Swapping side chains on a minibinder for N-formylglutamate amidohydrolase

The surface this binder covers is an exposed β-strand edge and the helices on either side, with hydrophobic side chains in the middle and charged ones around the rim. It belongs to N-formylglutamate amidohydrolase from Cryobacterium, possibly just one domain of it. The 66-residue minibinder pairs its first strand with that edge and lays a helix alongside. Every structure and binding effect here is a computer prediction, not a measurement.

Target sequence: MSAADEKLPMDYFTTYSARFTQLVDATLAVHGRAVIFDVHSYPEAELSDELSDELHGGGYRAPLCVGSEPFHASVDLLATVGGCFPDLDAQANAPFAGSYVPLKHYRSDARVSSVMLEIRRDVYLDEATVTRKPEGFAPLQVSLKRLVDQVRYG

Starting binder: LVGATIRILINPTPPGSVVRIYVSIEDEDGNVTIKEFEAPDDEDDDEELAATLGQALEELLVAEDQ

Structure prediction before any mutation:
């Protein structure tokens, strides 16, 4: 087995994940802690009118889903997240559970905290026109900044 | 999930530390672009941080038009 075989294929596939892992490692080396917020969105449109009707007891899916793994998210961190989005109802680990952590640190390095935020698209997107909703977009920007501020000062 | 993701990496350290923000954008072909932003921990950079987060949210909107 030669090092060339590992290097060439892995360079292409590892560029994206390895870069973020290196940044987490550098953060830990200098600061001793790292906090990751992994922000996504999910479509409200796939919850058709039939899903939001009376046929599905859990048809409601919150505008904010906060995903976490207990090893990587303290109760205090989760409370901070919830407090930063006062205008959005939030559900923990539903419909999406867990959070992103680079594999080398996952469930083994408690210096890394991580929370996933999944935002329902109709909060900031007009699905009929596929355009920004200013009334939803601006509060999200404010809430994310508040979250960053609270973590770096807390 | 196919679309844009924002990965915010925060160095929760003593005052004066740099806040690093990494915006990762994945298109529907699986290509990932990473934008890196630094915001020093002082009040003059609050506008830069807010603008960076707004730009990241704009990327979420564009990716979901697919």
């Amino acid at each position: 087995m030669s090092a060339a075989d590992e290097k060439l294929p892995m360079d292409y596939f590892t560029t994206y994940s390895a870069r973020f892992t290196q940044l987490v490692d550098a953060t830990l080396a200098v600061h001793g802690r790292a906090v990751i917020f992994d922000v996504h969105s999910y479509p409200e449109a796939e919850l058709s009118d039939e899903l939001s009707d009376e046929l599905h007891g859990g048809g409601y899916r919150a505008p904010l889903c906060v995903g976490s793994e207990p090893f990587h998210a303290s109760v205090d961190l989760l409370a901070t997240v919830g407090g930063c989005f006062p205008d959005l109802d939030a559900q923990a680990n539903a419909p999406f559970a867990g959070s992103y952590v680079p594999l080398k640190h996952y469930r083994s390095d408690a210096r890394v905290s991580s929370v996933m935020l999944e935002i329902r698209r109709d909060v900031y997107l007009d699905e009929a026109t596929v355009t920004r909703k200013p009334e939803g977009f601006a509060p999200l920007q404010v809430s994310l900044k508040r979250l960053v501020d609270q973590v770096r000062y807390g | 999930l196919v679309g844009a993701t924002i990965r915010i990496l925060i160095n929760p350290t003593p005052p004066g530390s740099v806040v690093r923000i990494y915006v990762s954008i994945e298109d529907e072909d699986g290509n990932v672009t990473i934008k890196e932003f630094e915001a020093p921990d002082d009040e003059d950079d609050d506008e830069e941080l807010a603008a960076t987060l707004g730009q990241a949210l704009e990327e979420l909107l564009v990716a979901e038009d697919q």

Each candidate makes one or more swaps in the baseline, the best binder so far. Swapped positions always belong to the binder.

The first candidate is E36K+D41V+L57A. E36 has no steady contact, D41 forms a salt bridge with the target's R152 and a hydrogen bond with Y153, and L57 rests against the target's F137, L140, Q141 and L144. The set is predicted to be tolerated, and the baseline stays. K36 remains free, V41 meets R152 through packing and a backbone hydrogen bond, and A57 reaches only F137. Neither the lost salt bridge nor the leucine's bulk seems essential, although the swaps could offset each other.

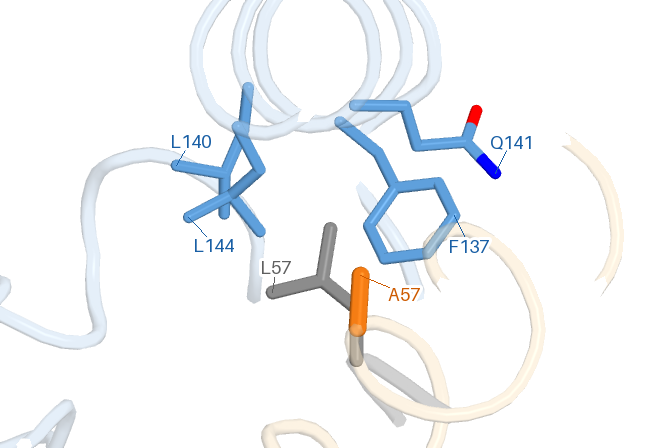
L57A beside target F137, L140, Q141 and L144, with the old side chain gray, the new one orange and the target blue. In every panel, a dashed line is a polar contact in that particular model; the text goes by what most predictions agree on, which may be fewer bonds.

Next comes R7Q+L53K+L61V. On the first strand, R7 pairs with the target's D38 and lies against F20 and Y100. On the helix, L53 touches target L144 and K145, and L61 touches Y124, L125 and R132. This candidate ranks far lower. No reliable bound arrangement emerges, so there are no new contacts to read. Putting lysine next to the target's K145 and removing the salt bridge are both plausible causes.

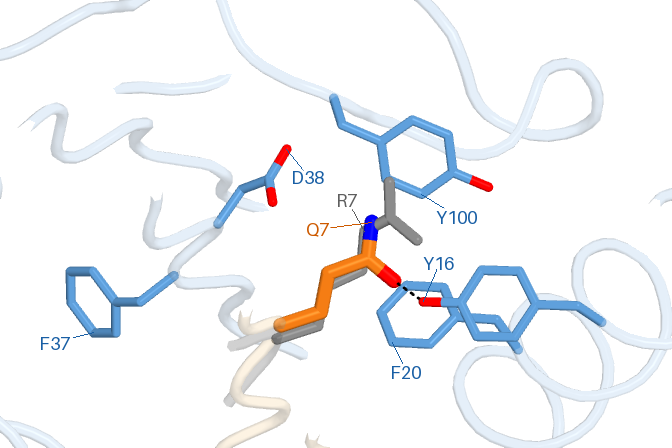
R7Q with target Y16, F20, F37, D38 and Y100.

E26T changes a second-strand residue with no lasting hold on the target. The ranking is about level, and the baseline stays. Threonine makes no steady contact either, which probably explains the indifference.

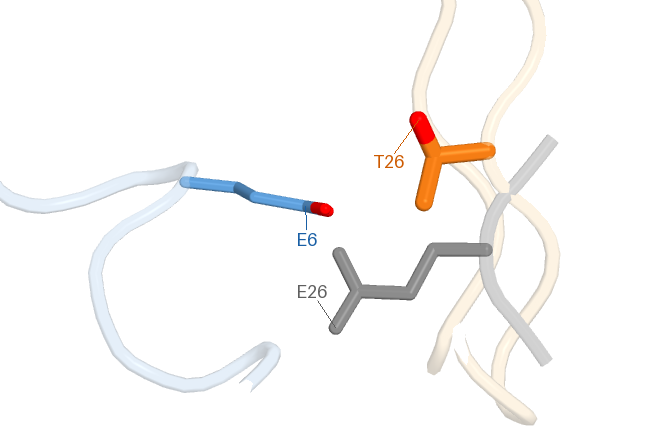
E26T near target E6, with the old binder laid onto the new pose.

G54F puts a ring on the helix where glycine only grazes the target's F137 and Q141. The modelled interaction is essentially unchanged, so glycine remains. F54 leans on Q141, but the binder's A50 loses its hydrogen bond to that residue and D46 its salt bridge to target R152, perhaps cancelling any gain.

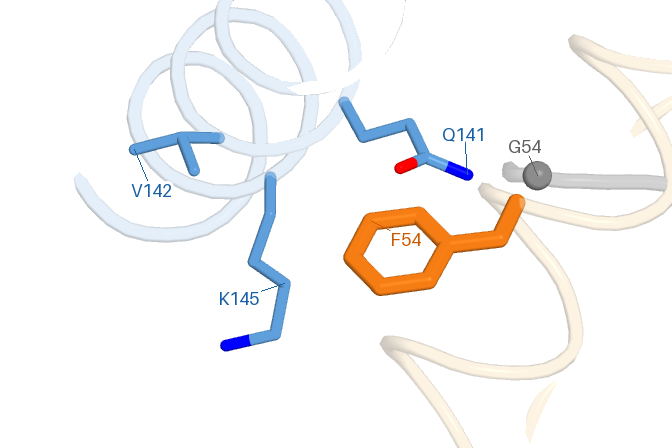
G54F with target Q141, V142 and K145.

A50N+G54K+L61E alters that glycine and two other helix positions. A50 has a backbone hydrogen bond to the target's Q141 and touches K145, while L61 sits against Y124, L125 and R132. The modelled interaction gets stronger, and this becomes the baseline. E61 keeps the leucine's neighbours, adds target F137 and forms a salt bridge with R132. K54 lies on F137 and Q141, despite the like charge of R132 nearby, and N50 makes little contact. The binder's L60 also settles against target S41 and hydrogen-bonds to Y124. Glutamate beside arginine is an appealing explanation, but the three swaps share the credit.

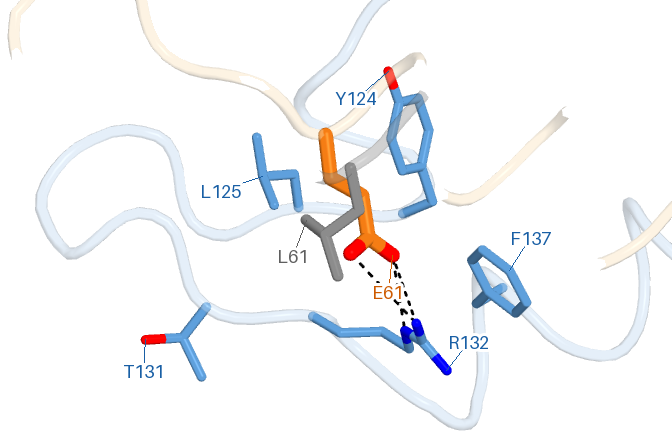
L61E among target Y124, L125, T131, R132 and F137.

In R7H+N11S+A63E, R7 gives up its salt bridge to the target's D38, N11 starts out hydrogen-bonded to target H31, and A63 only brushes V130. The candidate ranks about the same and is not kept. H7 hydrogen-bonds to target Y16 and D38 while still touching F20 and Y100, so a polar ring can apparently stand in for arginine. S11 touches H31 without the hydrogen bond, and E63 stays peripheral.

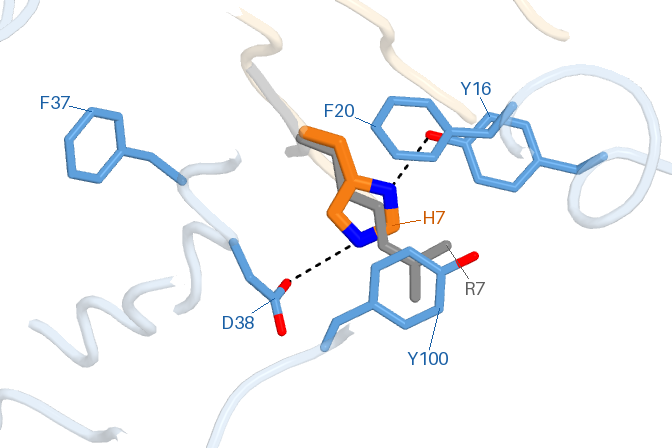
R7H with target Y16, F20, F37, D38 and Y100.

Y22I+P40Q+L57F involves Y22, resting on the target's L23, P40, resting on R152, and L57 in its patch around F137 and L144. Together they are predicted to be damaging. I22 adds target F20, Q40 largely lets go of R152, and F57 picks up Y124 while leaving Q141 and L144. The ring may fit poorly where leucine sat, though either other swap could be responsible.

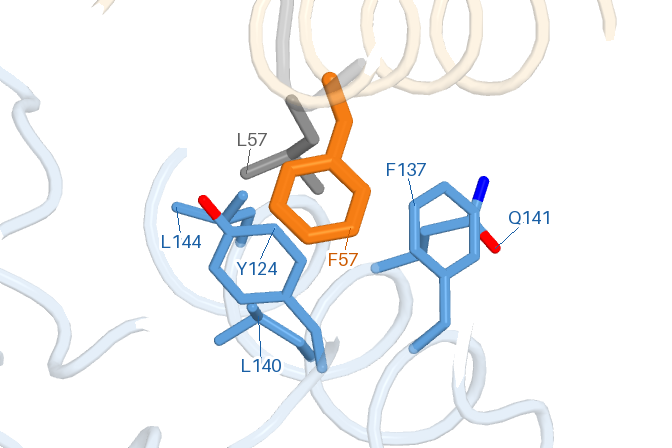
L57F with target Y124, F137, L140, Q141 and L144.

V2N affects a residue whose backbone hydrogen-bonds to the target's R121. The swap is predicted to be neutral, and valine stays. N2 scarcely meets R121, suggesting that this bond near the chain's end contributes little.

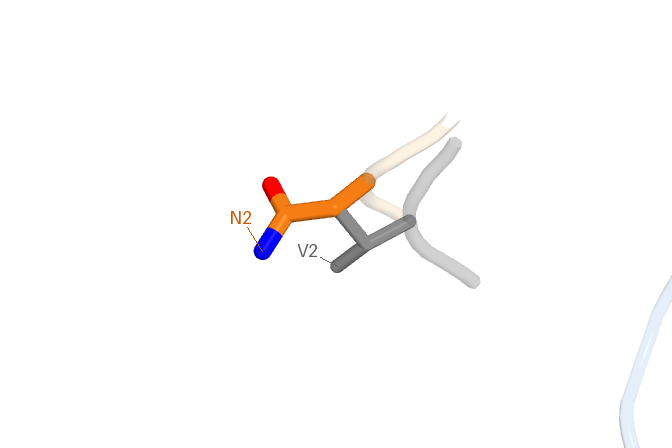
V2N, with no target residue close enough to be drawn.

L60S shortens a helix side chain that nestles against the target's H40, S41 and Y124, with a backbone hydrogen bond to Y124. The modelled interaction gets much weaker. Serine still hydrogen-bonds to Y124, but the packing disappears, and the binder's I8 loses touch with target L144. Leucine probably fills a space between the target's strand and helix that a small polar group cannot.

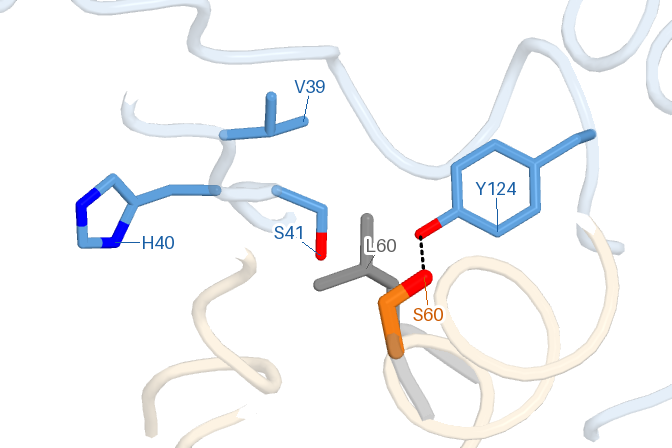
L60S with target V39, H40, S41 and Y124.

R7F+I8V+E61D replaces both R7, the partner of target D38, and E61, the partner of target R132. It also trims I8, which pairs its backbone with the target's F37 and touches L144 and V148. The result ranks lower. F7 keeps its packing without the salt bridge. V8 keeps the backbone pairing but touches F37 in place of the two helix residues. D61 still pairs with R132 yet no longer reaches Y124 or F137. Lost reach and lost charge could both contribute.

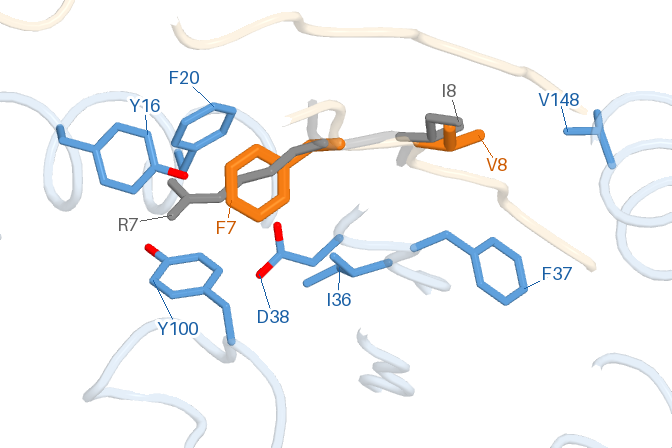
R7F and I8V with target Y16, F20, F37, D38, Y100 and V148.

E61W exchanges the glutamate, which contacts target Y124, L125, R132 and F137, for a large aromatic. On its own it is predicted to be damaging. W61 holds on only to Y124, the salt bridge is gone, and the binder's L60 loses its hydrogen bond. The site seems to suit a flexible acid better than a bulky ring.

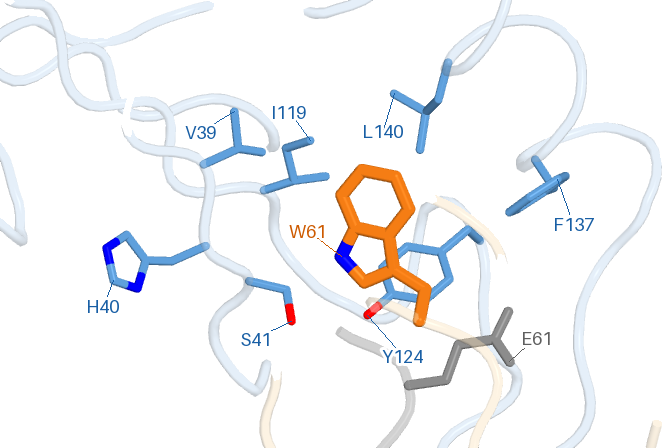
E61W with target V39, H40, S41, Y124, F137 and L140.

G30E adds a side chain on the third strand, where glycine has no steady partner. The ranking hardly moves, and the baseline stays. E30 gains packing and a backbone hydrogen bond with the target's Y12, but these contacts bring no clear predicted benefit.

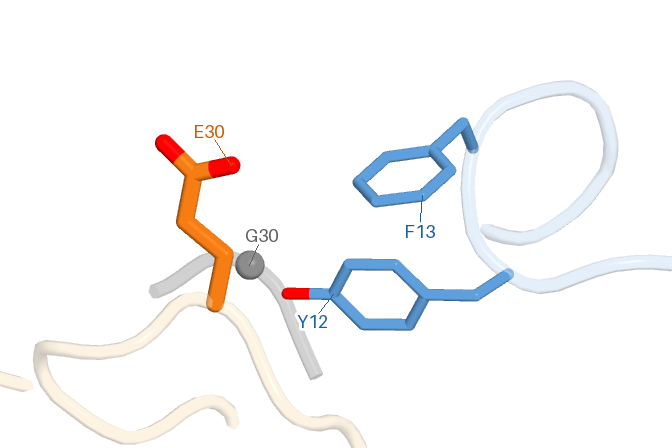
G30E beside target Y12 and F13.

T13A+P14K+A63E combines two swaps in the loop after the first strand with one near the tail. T13 skims the target's R152, P14 has no regular contact, and A63 brushes V130. The set is predicted to be advantageous and is carried forward. A13 makes a backbone-to-backbone hydrogen bond with target V151 and rests on Y153, K14 hydrogen-bonds to the backbone of H31, and E63 finds no steady partner. A better-seated loop is the likely reason, though no single swap is isolated.

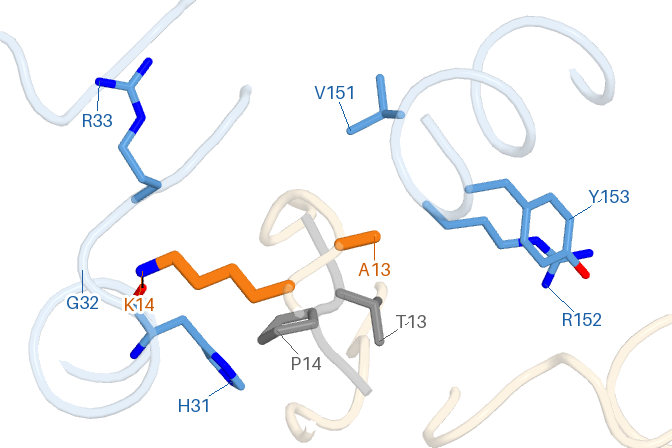
T13A and P14K with target H31, R33, V151, R152 and Y153.

P12D brings an acid into that loop, where proline lies against the target's R33 and V35. The modelled interaction gets weaker. D12 forms a salt bridge with R33, but it leaves V35, and the binder's A13 loses both V151 and Y153. Proline's rigid ring may shape the loop in a way that outweighs a charge pair.

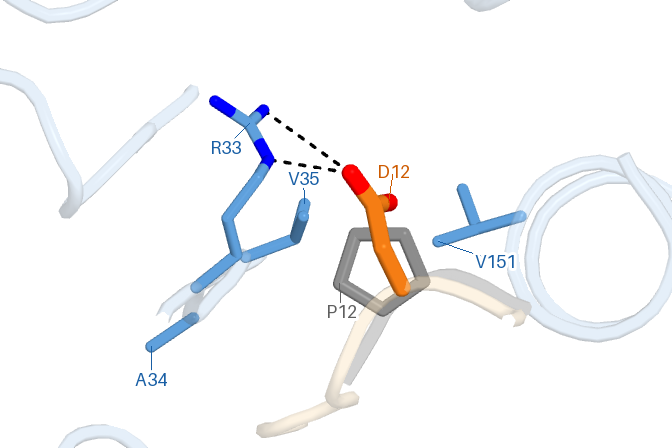
P12D with target R33, A34, V35 and V151.

L1Y+P12V+V19Y changes the same proline, along with L1, which has no steady contact, and V19, which touches the target's R152. It ranks much lower. Y1 reaches target H40 and Y19 stays on R152, but V12 retains only R33, and the binder's A13 and K14 lose their hydrogen bonds. This fits a structural role for proline, although the tyrosines may add to the damage.

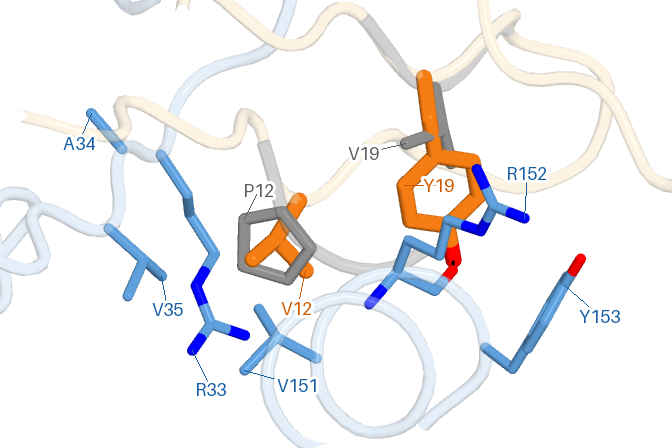
P12V and V19Y with target R33, V35, V151, R152 and Y153.

I10L moves the branch point of a first-strand side chain. I10 pairs its backbone with the target's V35 and touches F37, V148 and V151. The swap ranks higher and joins the baseline. L10 keeps the backbone pairing, F37 and V151, and trades V148 for side-chain contact with V35 and R152. With size and polarity unchanged, the gain probably comes from shape.

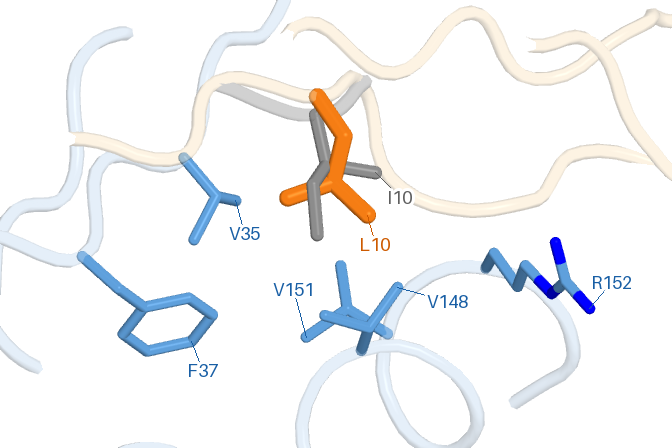
I10L with target V35, F37, V148, V151 and R152.

The best design overall carries I10L+T13A+P14K+A50N+G54K+L61E+A63E. It ranks far higher than the start, and its interface is predicted with confidence.

Final binder: LVGATIRILLNPAKPGSVVRIYVSIEDEDGNVTIKEFEAPDDEDDDEELNATLKQALEELEVEEDQ

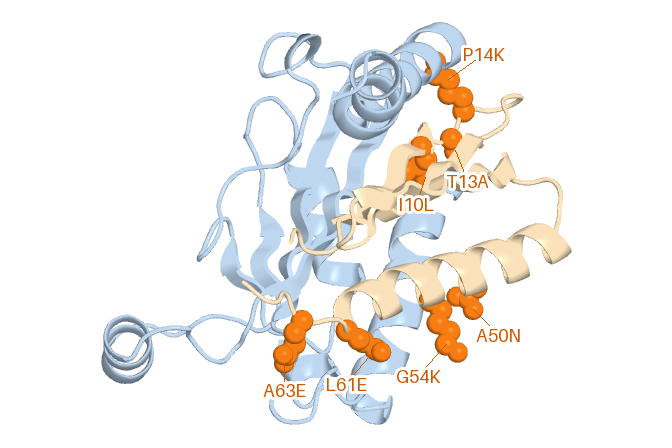
The final complex, with the target pale blue, the binder pale orange and side chains that differ from the start as orange spheres.

For this target, the predictions favor a binder strand whose positions 6, 8 and 10 pair with the target's V39, F37 and V35. Its side chains are aliphatic at 8 to 10, with leucine preferred over isoleucine at 10, while arginine or histidine at 7 can bond to target D38. The following loop does best with proline at 12 and the A13 and K14 combination.

On the binder's helix, the predictions favor leucine at 60 and glutamate at 61, facing the target's Y124 and R132. Leucines at 53 and 57 cover the patch around target L144, though alanine at 57 is tolerated in one combination. They argue against a small polar residue at 60, a bulky ring at 61, and giving up P12, even for a salt bridge. The swaps tried at peripheral positions 2, 26 and 30 offer no predicted gain.